Scientist: The target is a globin domain-containing protein from Pseudomonadales.

Target sequence: MNHSELINLSLEQAVAALGDPTDPVFELMYTRHPELKEFLREDNSWQNYMIQEILQNLMAMSEDPSVALAIIRDMTQHHQMIGITAETFKGLYQALLDTIVPVLSGPLRDEMVTLWQDTINRINHSVDSAF

Starting minibinder: SNFVKRNALGYYPPIQLYLIKVVKDDEDLKIAQSYMDEIMDLVLNNEIDLDFKSLLQKLLSMNTKEKIEKLKEVVEEVKKQ

Predicted complex (target, then binder):
């Protein structure tokens, strides 16, 4: 199974088990980075869009890594313009991984987990090199 | 997803978080967030290639009233496309 098919399978399993993972991911983020609670308001739709962004980044990495990494670097720089640190941005990918991995199952589970870890490591390396 | 949609998803959160950080009046923030939500809906539904980077740069130099008026102007510009 190619990388795109593995990412799609993992997302199908995640949606089946969790639905929208936004709330559990941001629960982890606020535990690990309590300073982010200053952004909580009545409207927190930015959370849903941020999760959609990083999921699309992971899918794009399975299709064309060099194009995906260029876009990710540019978007990371925009978060930094407003004071979101690289460490906080990378923490979002880790919190997503920590939320998704426990619900993955079946004979391809280890391959899916390895692919997620590898993909996030490559993104984090590119984010670090953008500074 | 296409490039326009991916761009909108990547640039909307930093603008929203910026507004939350700098717009101190709750009613002003609610108005600004409402315009940003409308911009996002229009951009995604109509696949509009909005220059979000330029928008953030302009907002950085504005006071709260100017930010709100700018976001309203952008809503009207996006509606014309």
């Amino acid at each position: 199974m190619n990388h795109s098919e593995l990412i799609n399978l993992s997302l199908e399993q995640a949606v089946a088990a969790l639905g929208d993972p936004t709330d559990p991911v941001f629960e982890l983020m606020y535990t690990r980075h309590p300073e982010l609670k200053e952004f909580l308001r009545e409207d927190n739709s930015w959370q849903n869009y941020m999760i959609q962004e990083i999921l699309q980044n992971l899918m794009a990495m399975s299709e064309d890594p060099s194009v995906a990494l260029a876009i990710i670097r540019d978007m990371t720089q925009h978060h930094q313009m407003i004071g979101i640190t690289a460490e906080t941005f990378k923490g979002l990918y880790q919190a997503l991984l920590d939320t998704i991995v426990p619900v993955l199952s079946g004979p391809l589970r280890d391959e899916m987990v390895t692919l997620w870890q590898d993909t996030i490591n490559r993104i984090n390396h590119s984010v670090d090199s953008a500074f | 997803s296409n490039f326009v949609k991916r761009n909108a998803l990547g640039y909307y959160p930093p603008i929203q978080l910026y507004l939350i950080k700098v717009v101190k009046d709750d009613e002003d923030l609610k108005i600004a967030q409402s315009y940003m939500d409308e911009i996002m809906d229009l951009v995604l539904n109509n696949e509009i290639d909005l220059d979000f980077k330029s928008l953030l740069q302009k907002l950085l130099s504005m006071n709260t009233k100017e930010k709100i008026e700018k976001l309203k102007e952008v809503v009207e510009e996006v509606k014309k496309q």

All structures here, and all judgments of whether a swap helps or harms binding, are computed rather than measured.

The first mutant is Y12F, in the binder's second helix. Y12 hydrogen-bonds to target S45 and lies against W46 and Y49. Does predicted binding go down?

Colleague: No, it goes up, and Y12F becomes the incumbent. F12 gives up the hydrogen bond but still meets both target rings, so the hydroxyl seems dispensable in this aromatic patch.

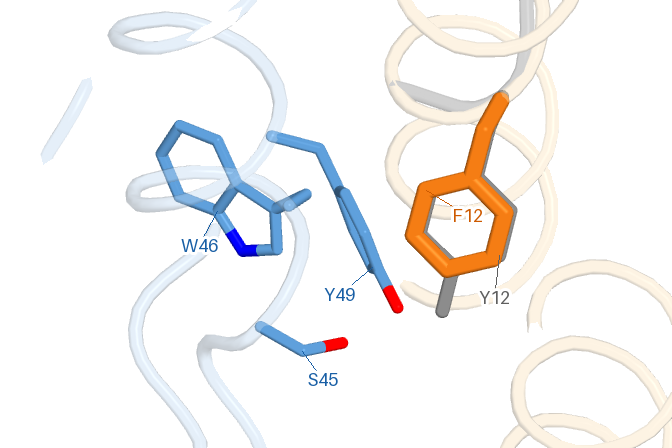
Y12F beside target S45, W46 and Y49, with the old side chain gray, the new one orange and target residues blue. Dashes in these pictures mark polar contacts in a single prediction; the description keeps to bonds found in a majority of the models.

Scientist: Loop residue L9 touches target Y49, Q52 and E53, while Y11 hydrogen-bonds to target D74 and contacts M75 and H78. Does L9F/Y11R bind less well than the incumbent?

Colleague: Yes, far less well in the prediction, which finds no reliable binding arrangement. Losing the tyrosine's ring and hydroxyl could be responsible, but the two swaps cannot be separated.

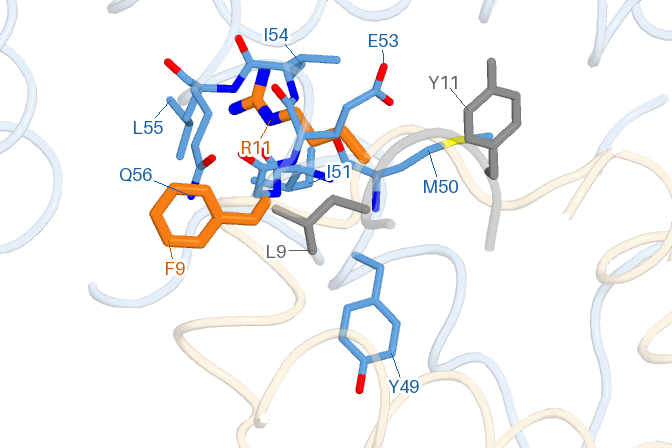
L9F/Y11R laid onto the earlier design's pose, with target residues Y49 through Q56.

Scientist: P14, in the second helix, sits against target H78 and H79. If we make P14L, do we lose affinity?

Colleague: No, we are predicted to gain it, and the incumbent is now Y12F/P14L. L14 keeps both histidines and also reaches target I82, probably covering more nonpolar surface than proline can.

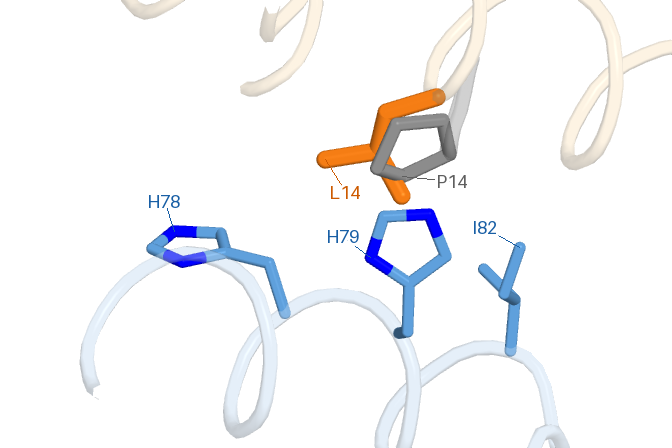
P14L with target H78, H79 and I82.

Scientist: Further along that helix, L17 contacts target F39, W46 and I82. Is the interaction likely to be reinforced by L17A?

Colleague: No, it is likely left about as is, so the incumbent stays. A17 loses target I82 but retains F39 and W46, while binder F12 and I20 pick up W46, which may compensate.

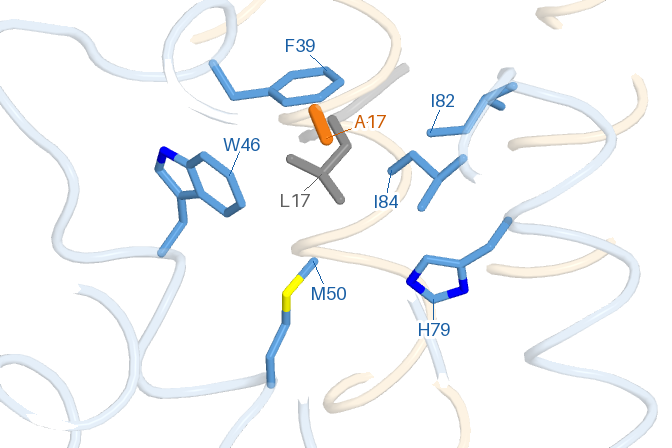
L17A among target F39, W46, M50 and I82.

Scientist: K21, also in the second helix, rests on target I82 and hydrogen-bonds to its backbone. How would you characterise the impact of K21L on the bound state?

Colleague: The modelled bound state is greatly destabilised. L21 touches target F39 and I82 but cannot donate that hydrogen bond. Nonpolar contact alone apparently cannot replace lysine here.

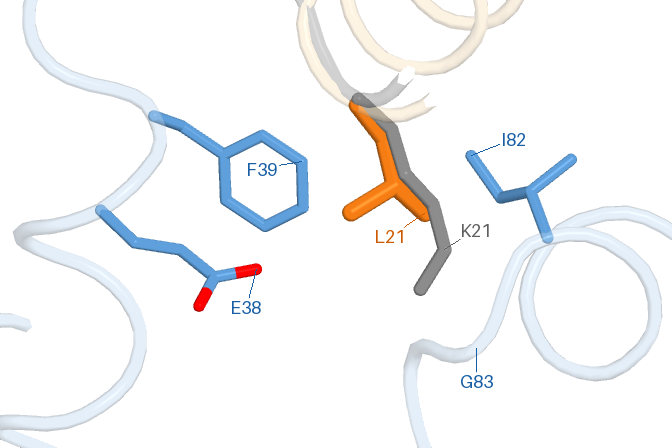
K21L near target E38, F39 and I82.

Scientist: R6, in the first helix, touches target Q56 and I71. Q33, in the third, contacts target D43 and hydrogen-bonds to its backbone. Does R6K/Q33H leave binding unchanged?

Colleague: Yes, predicted binding is about the same, and we keep the incumbent. K6 has no lasting contact and H33 only grazes target D43. New hydrogen bonds from binder Q16 to target S45 and W46 may offset those losses.

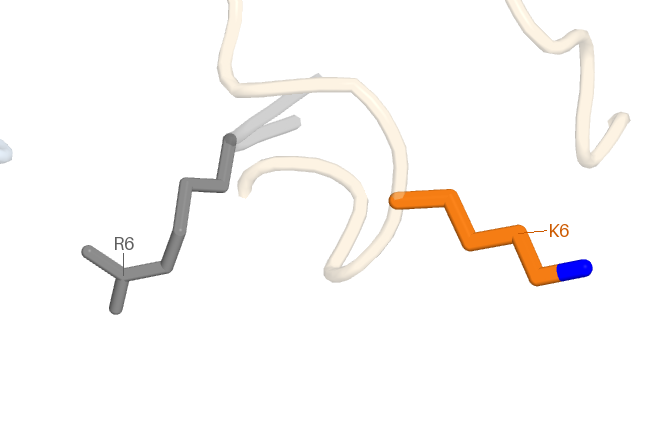
R6K, with the old binder laid onto the new pose and no target residue close enough to draw.

Scientist: Back to L17, which lies against target F39, W46 and I82. After L17F, does binding go down?

Colleague: Yes, predicted binding falls sharply. F17 keeps target F39 and W46 and reaches M50 and I84, but loses I82, and binder K21 loses its backbone hydrogen bond. Since alanine is tolerated, I infer that this site has a size limit.

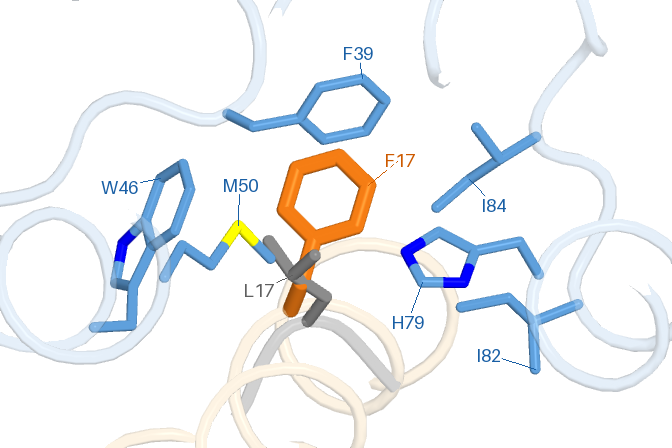
L17F among target F39, W46, M50, I82 and I84.

Scientist: L9 meets target Y49, Q52 and E53, and L29, in the third helix, leans on target R41. Does L9H/L29Q bind less well than the incumbent?

Colleague: Yes, it is predicted to bind less well. H9 makes no stable contact and Q29 scarcely reaches target R41. Lost packing may matter, but neither swap can be blamed individually.

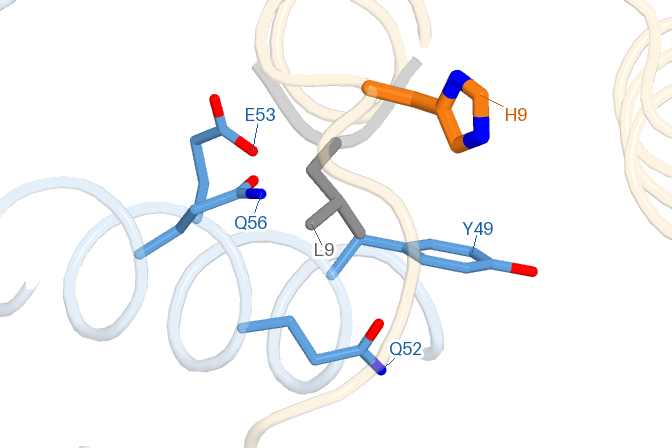
L9H near target Y49, Q52, E53 and Q56.

Scientist: If we make K21E, replacing the lysine that contacts target I82 and bonds to its backbone, do we lose affinity?

Colleague: Yes, computed affinity falls. E21 loses both interactions and puts a negative charge near target E38. Repulsion may contribute, though neutral leucine fares even worse, so it cannot be the whole story at this position.

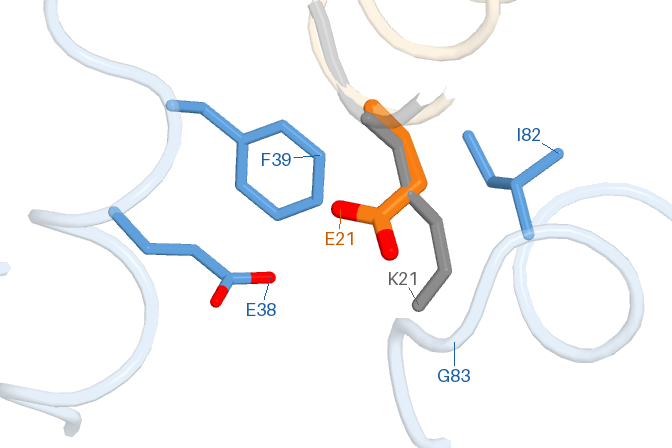
K21E near target E38, F39 and I82.

Scientist: K5, in the first helix, only brushes target Q56. Is the interaction likely to be reinforced by K5E?

Colleague: No, it is likely left much as is, and the swap is not kept. E5 is just as marginal a contact, which probably explains why reversing the charge matters so little.

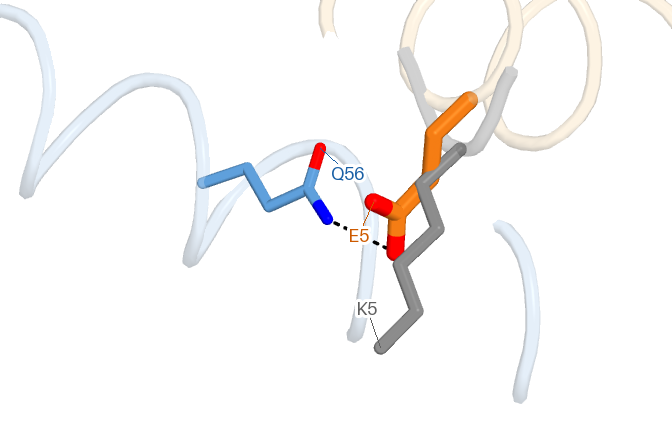
K5E with target Q56.

Scientist: Q16, in the second helix, lies against target W46. What is the impact of Q16E on the bound state?

Colleague: The modelled bound state is essentially unaltered, so Q16 stays. E16 still rests on target W46, presumably because glutamate and glutamine have nearly the same shape.

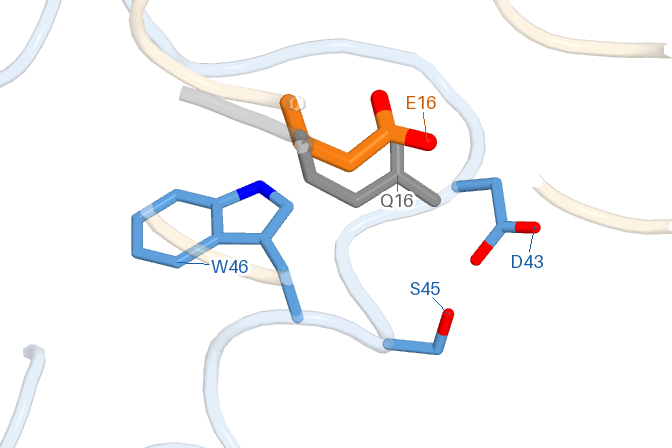
Q16E beside target D43, S45 and W46.

Scientist: K21R retains the positive charge of the lysine that touches target I82 and bonds to its backbone. Does it leave binding unchanged?

Colleague: No, predicted binding drops a long way. Yet R21 keeps both interactions, touches target F39 and forms a salt bridge with E38. The contacts do not explain the loss, but charge alone seems insufficient.

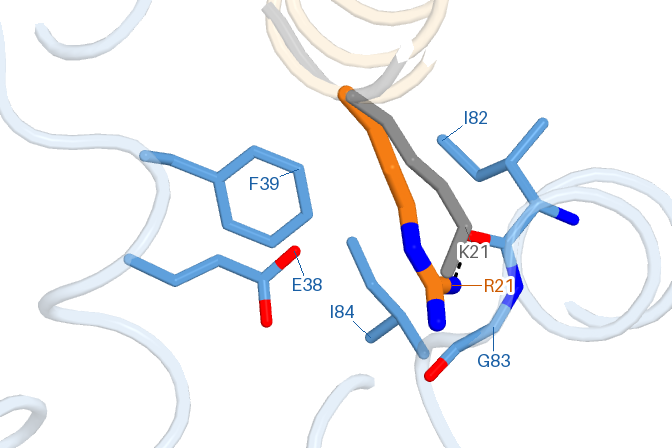
K21R with target E38, F39, I82 and I84.

Scientist: L9 contacts target Y49, Q52 and E53, while L56, in the fourth helix, hardly reaches target H78. After L9D/L56F, does binding go down?

Colleague: No, predicted binding goes up, and both swaps join Y12F/P14L in the incumbent. D9 has no persistent target contact, and F56 settles against target H78. Binder Q16 gains hydrogen bonds to target S45 and the W46 backbone, while K21 trades target I82 for a salt bridge with E38. The binder may be seated better, but neither swap can take the credit alone.

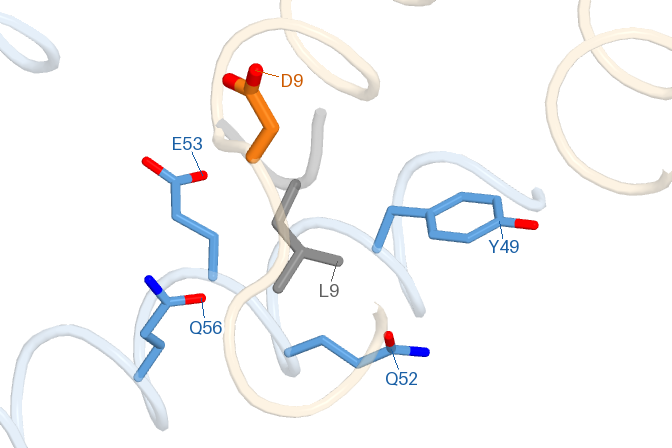
L9D near target Y49, Q52, E53 and Q56.

Scientist: G10, early in the second helix, just skims target E53 and M75. Does G10Q bind less well than the incumbent?

Colleague: No, about as well in the prediction, and it is not carried forward. Q10 contacts both residues, but binder Y11 loses target H78 and L14 loses I82, so the changes may cancel.

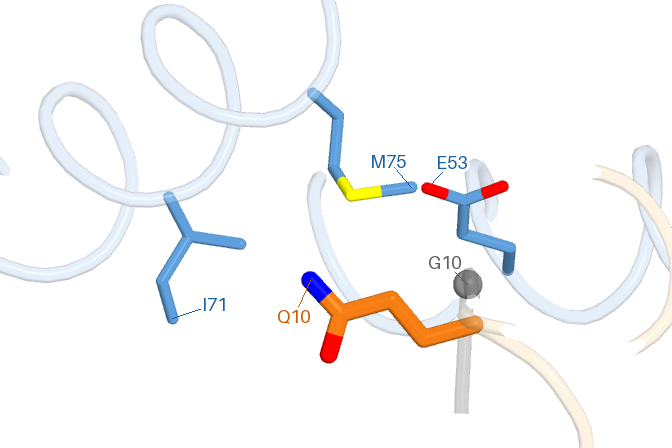
G10Q with target E53, I71 and M75.

Scientist: N7, in the first helix, has only a glancing contact with target Q56. If we make N7T, do we lose affinity?

Colleague: No, predicted affinity is roughly kept, as is the incumbent. T7 meets target Q52 and binder V4 reaches target L55, but these peripheral contacts appear to add little.

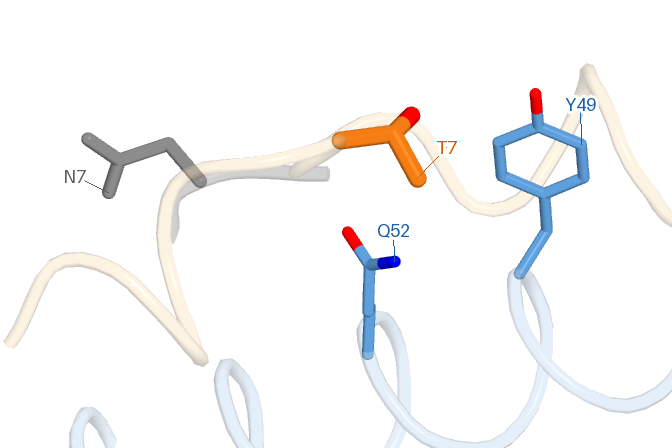
N7T near target Y49 and Q52, with the old binder laid onto the new pose.

Scientist: Its neighbour R6 now hardly touches target Q56. Is the interaction likely to be reinforced by R6S?

Colleague: No, it is likely left about level, so R6 stays. S6 hydrogen-bonds to target Q52, but such a bond at the rim may simply replace one to water.

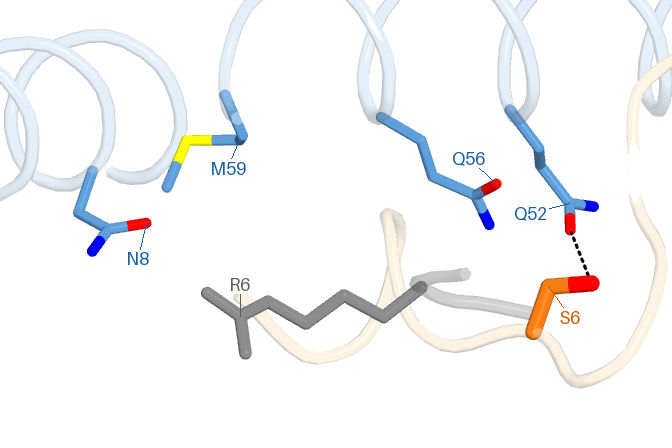
R6S near target N8, Q52, Q56 and M59.

Scientist: P13, in the second helix, nestles against target W46, Y49 and M50. D37, in the third, sits near the like-charged target D43. How does P13I/D37E affect the bound state?

Colleague: It is strongly destabilised in the model. I13 keeps target Y49 and M50 but exchanges W46 for E53. E37 hydrogen-bonds to target S45 and Y49 while remaining near D43, and binder Q16 loses its hold on S45 and W46. Disruption around that tryptophan is a plausible cause, and either swap could contribute.

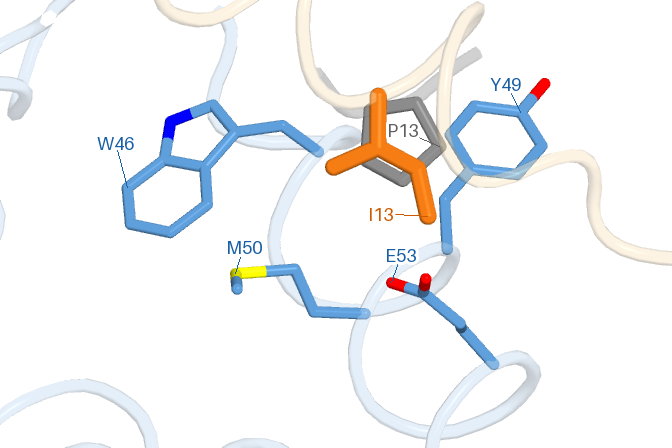
P13I with target W46, Y49, M50 and E53.

Scientist: M40, in the third helix, lies against target Y49. Does M40Y leave binding unchanged?

Colleague: No, computed binding goes down. Y40 still touches target Y49, and binder F3 even gains contacts, so lost contact is not the explanation. Perhaps flexible methionine fits better than a rigid ring.

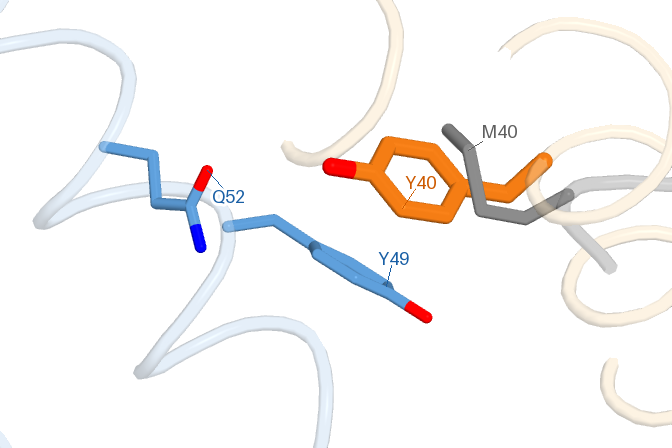
M40Y beside target Y49 and Q52.

Scientist: F56, in the fourth helix, rests on target H78. After F56G, does binding go down?

Colleague: No, predicted binding stays about level, and the incumbent stands. G56 has no sustained contact, so the ring seems dispensable, although new contacts from binder F3 to target V15, P21 and L55 could mask a loss.

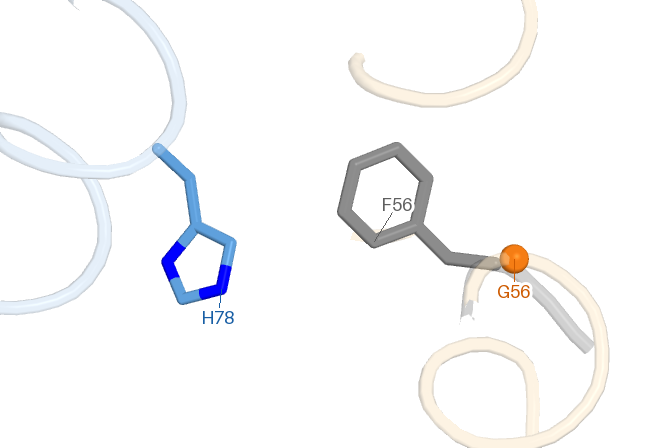
F56G with target H78.

Scientist: Which design comes out best overall?

Colleague: L9D/Y12F/P14L/L56F, which has a confidently modelled interface and is predicted to bind far better than the starting design.

Its sequence is: SNFVKRNADGYFPLIQLYLIKVVKDDEDLKIAQSYMDEIMDLVLNNEIDLDFKSLFQKLLSMNTKEKIEKLKEVVEEVKKQ

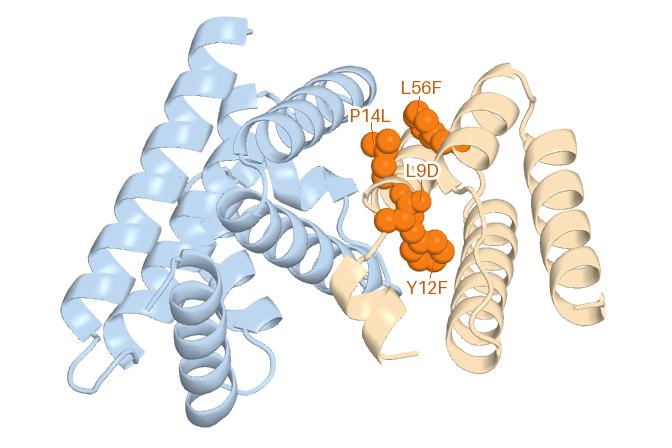
The whole final complex, with the target pale blue, the binder pale orange and side chains that differ from the start shown as orange spheres.

Scientist: What does this target want from a binder?

Colleague: The predictions favor an interface carried by the second helix, with closely fitting nonpolar side chains. That means phenylalanine at binder position 12 against target Y49, leucine at 14 against target H78, H79 and I82, and leucine or alanine at 17 by target F39 and W46. They favor lysine at 21, near target E38, and methionine at 40, on target Y49. Binder Y11, bonded to target D74, and P13, against target W46, look worth keeping, though each is only changed in a pair.

Binder positions 5, 6, 7, 10, 16 and 56 tolerate the swaps tried, and aspartate at 9 is favored in combination with L56F. The predictions argue against phenylalanine at 17, tyrosine at 40, and leucine, glutamate or arginine at 21, even where the new side chain adds contacts.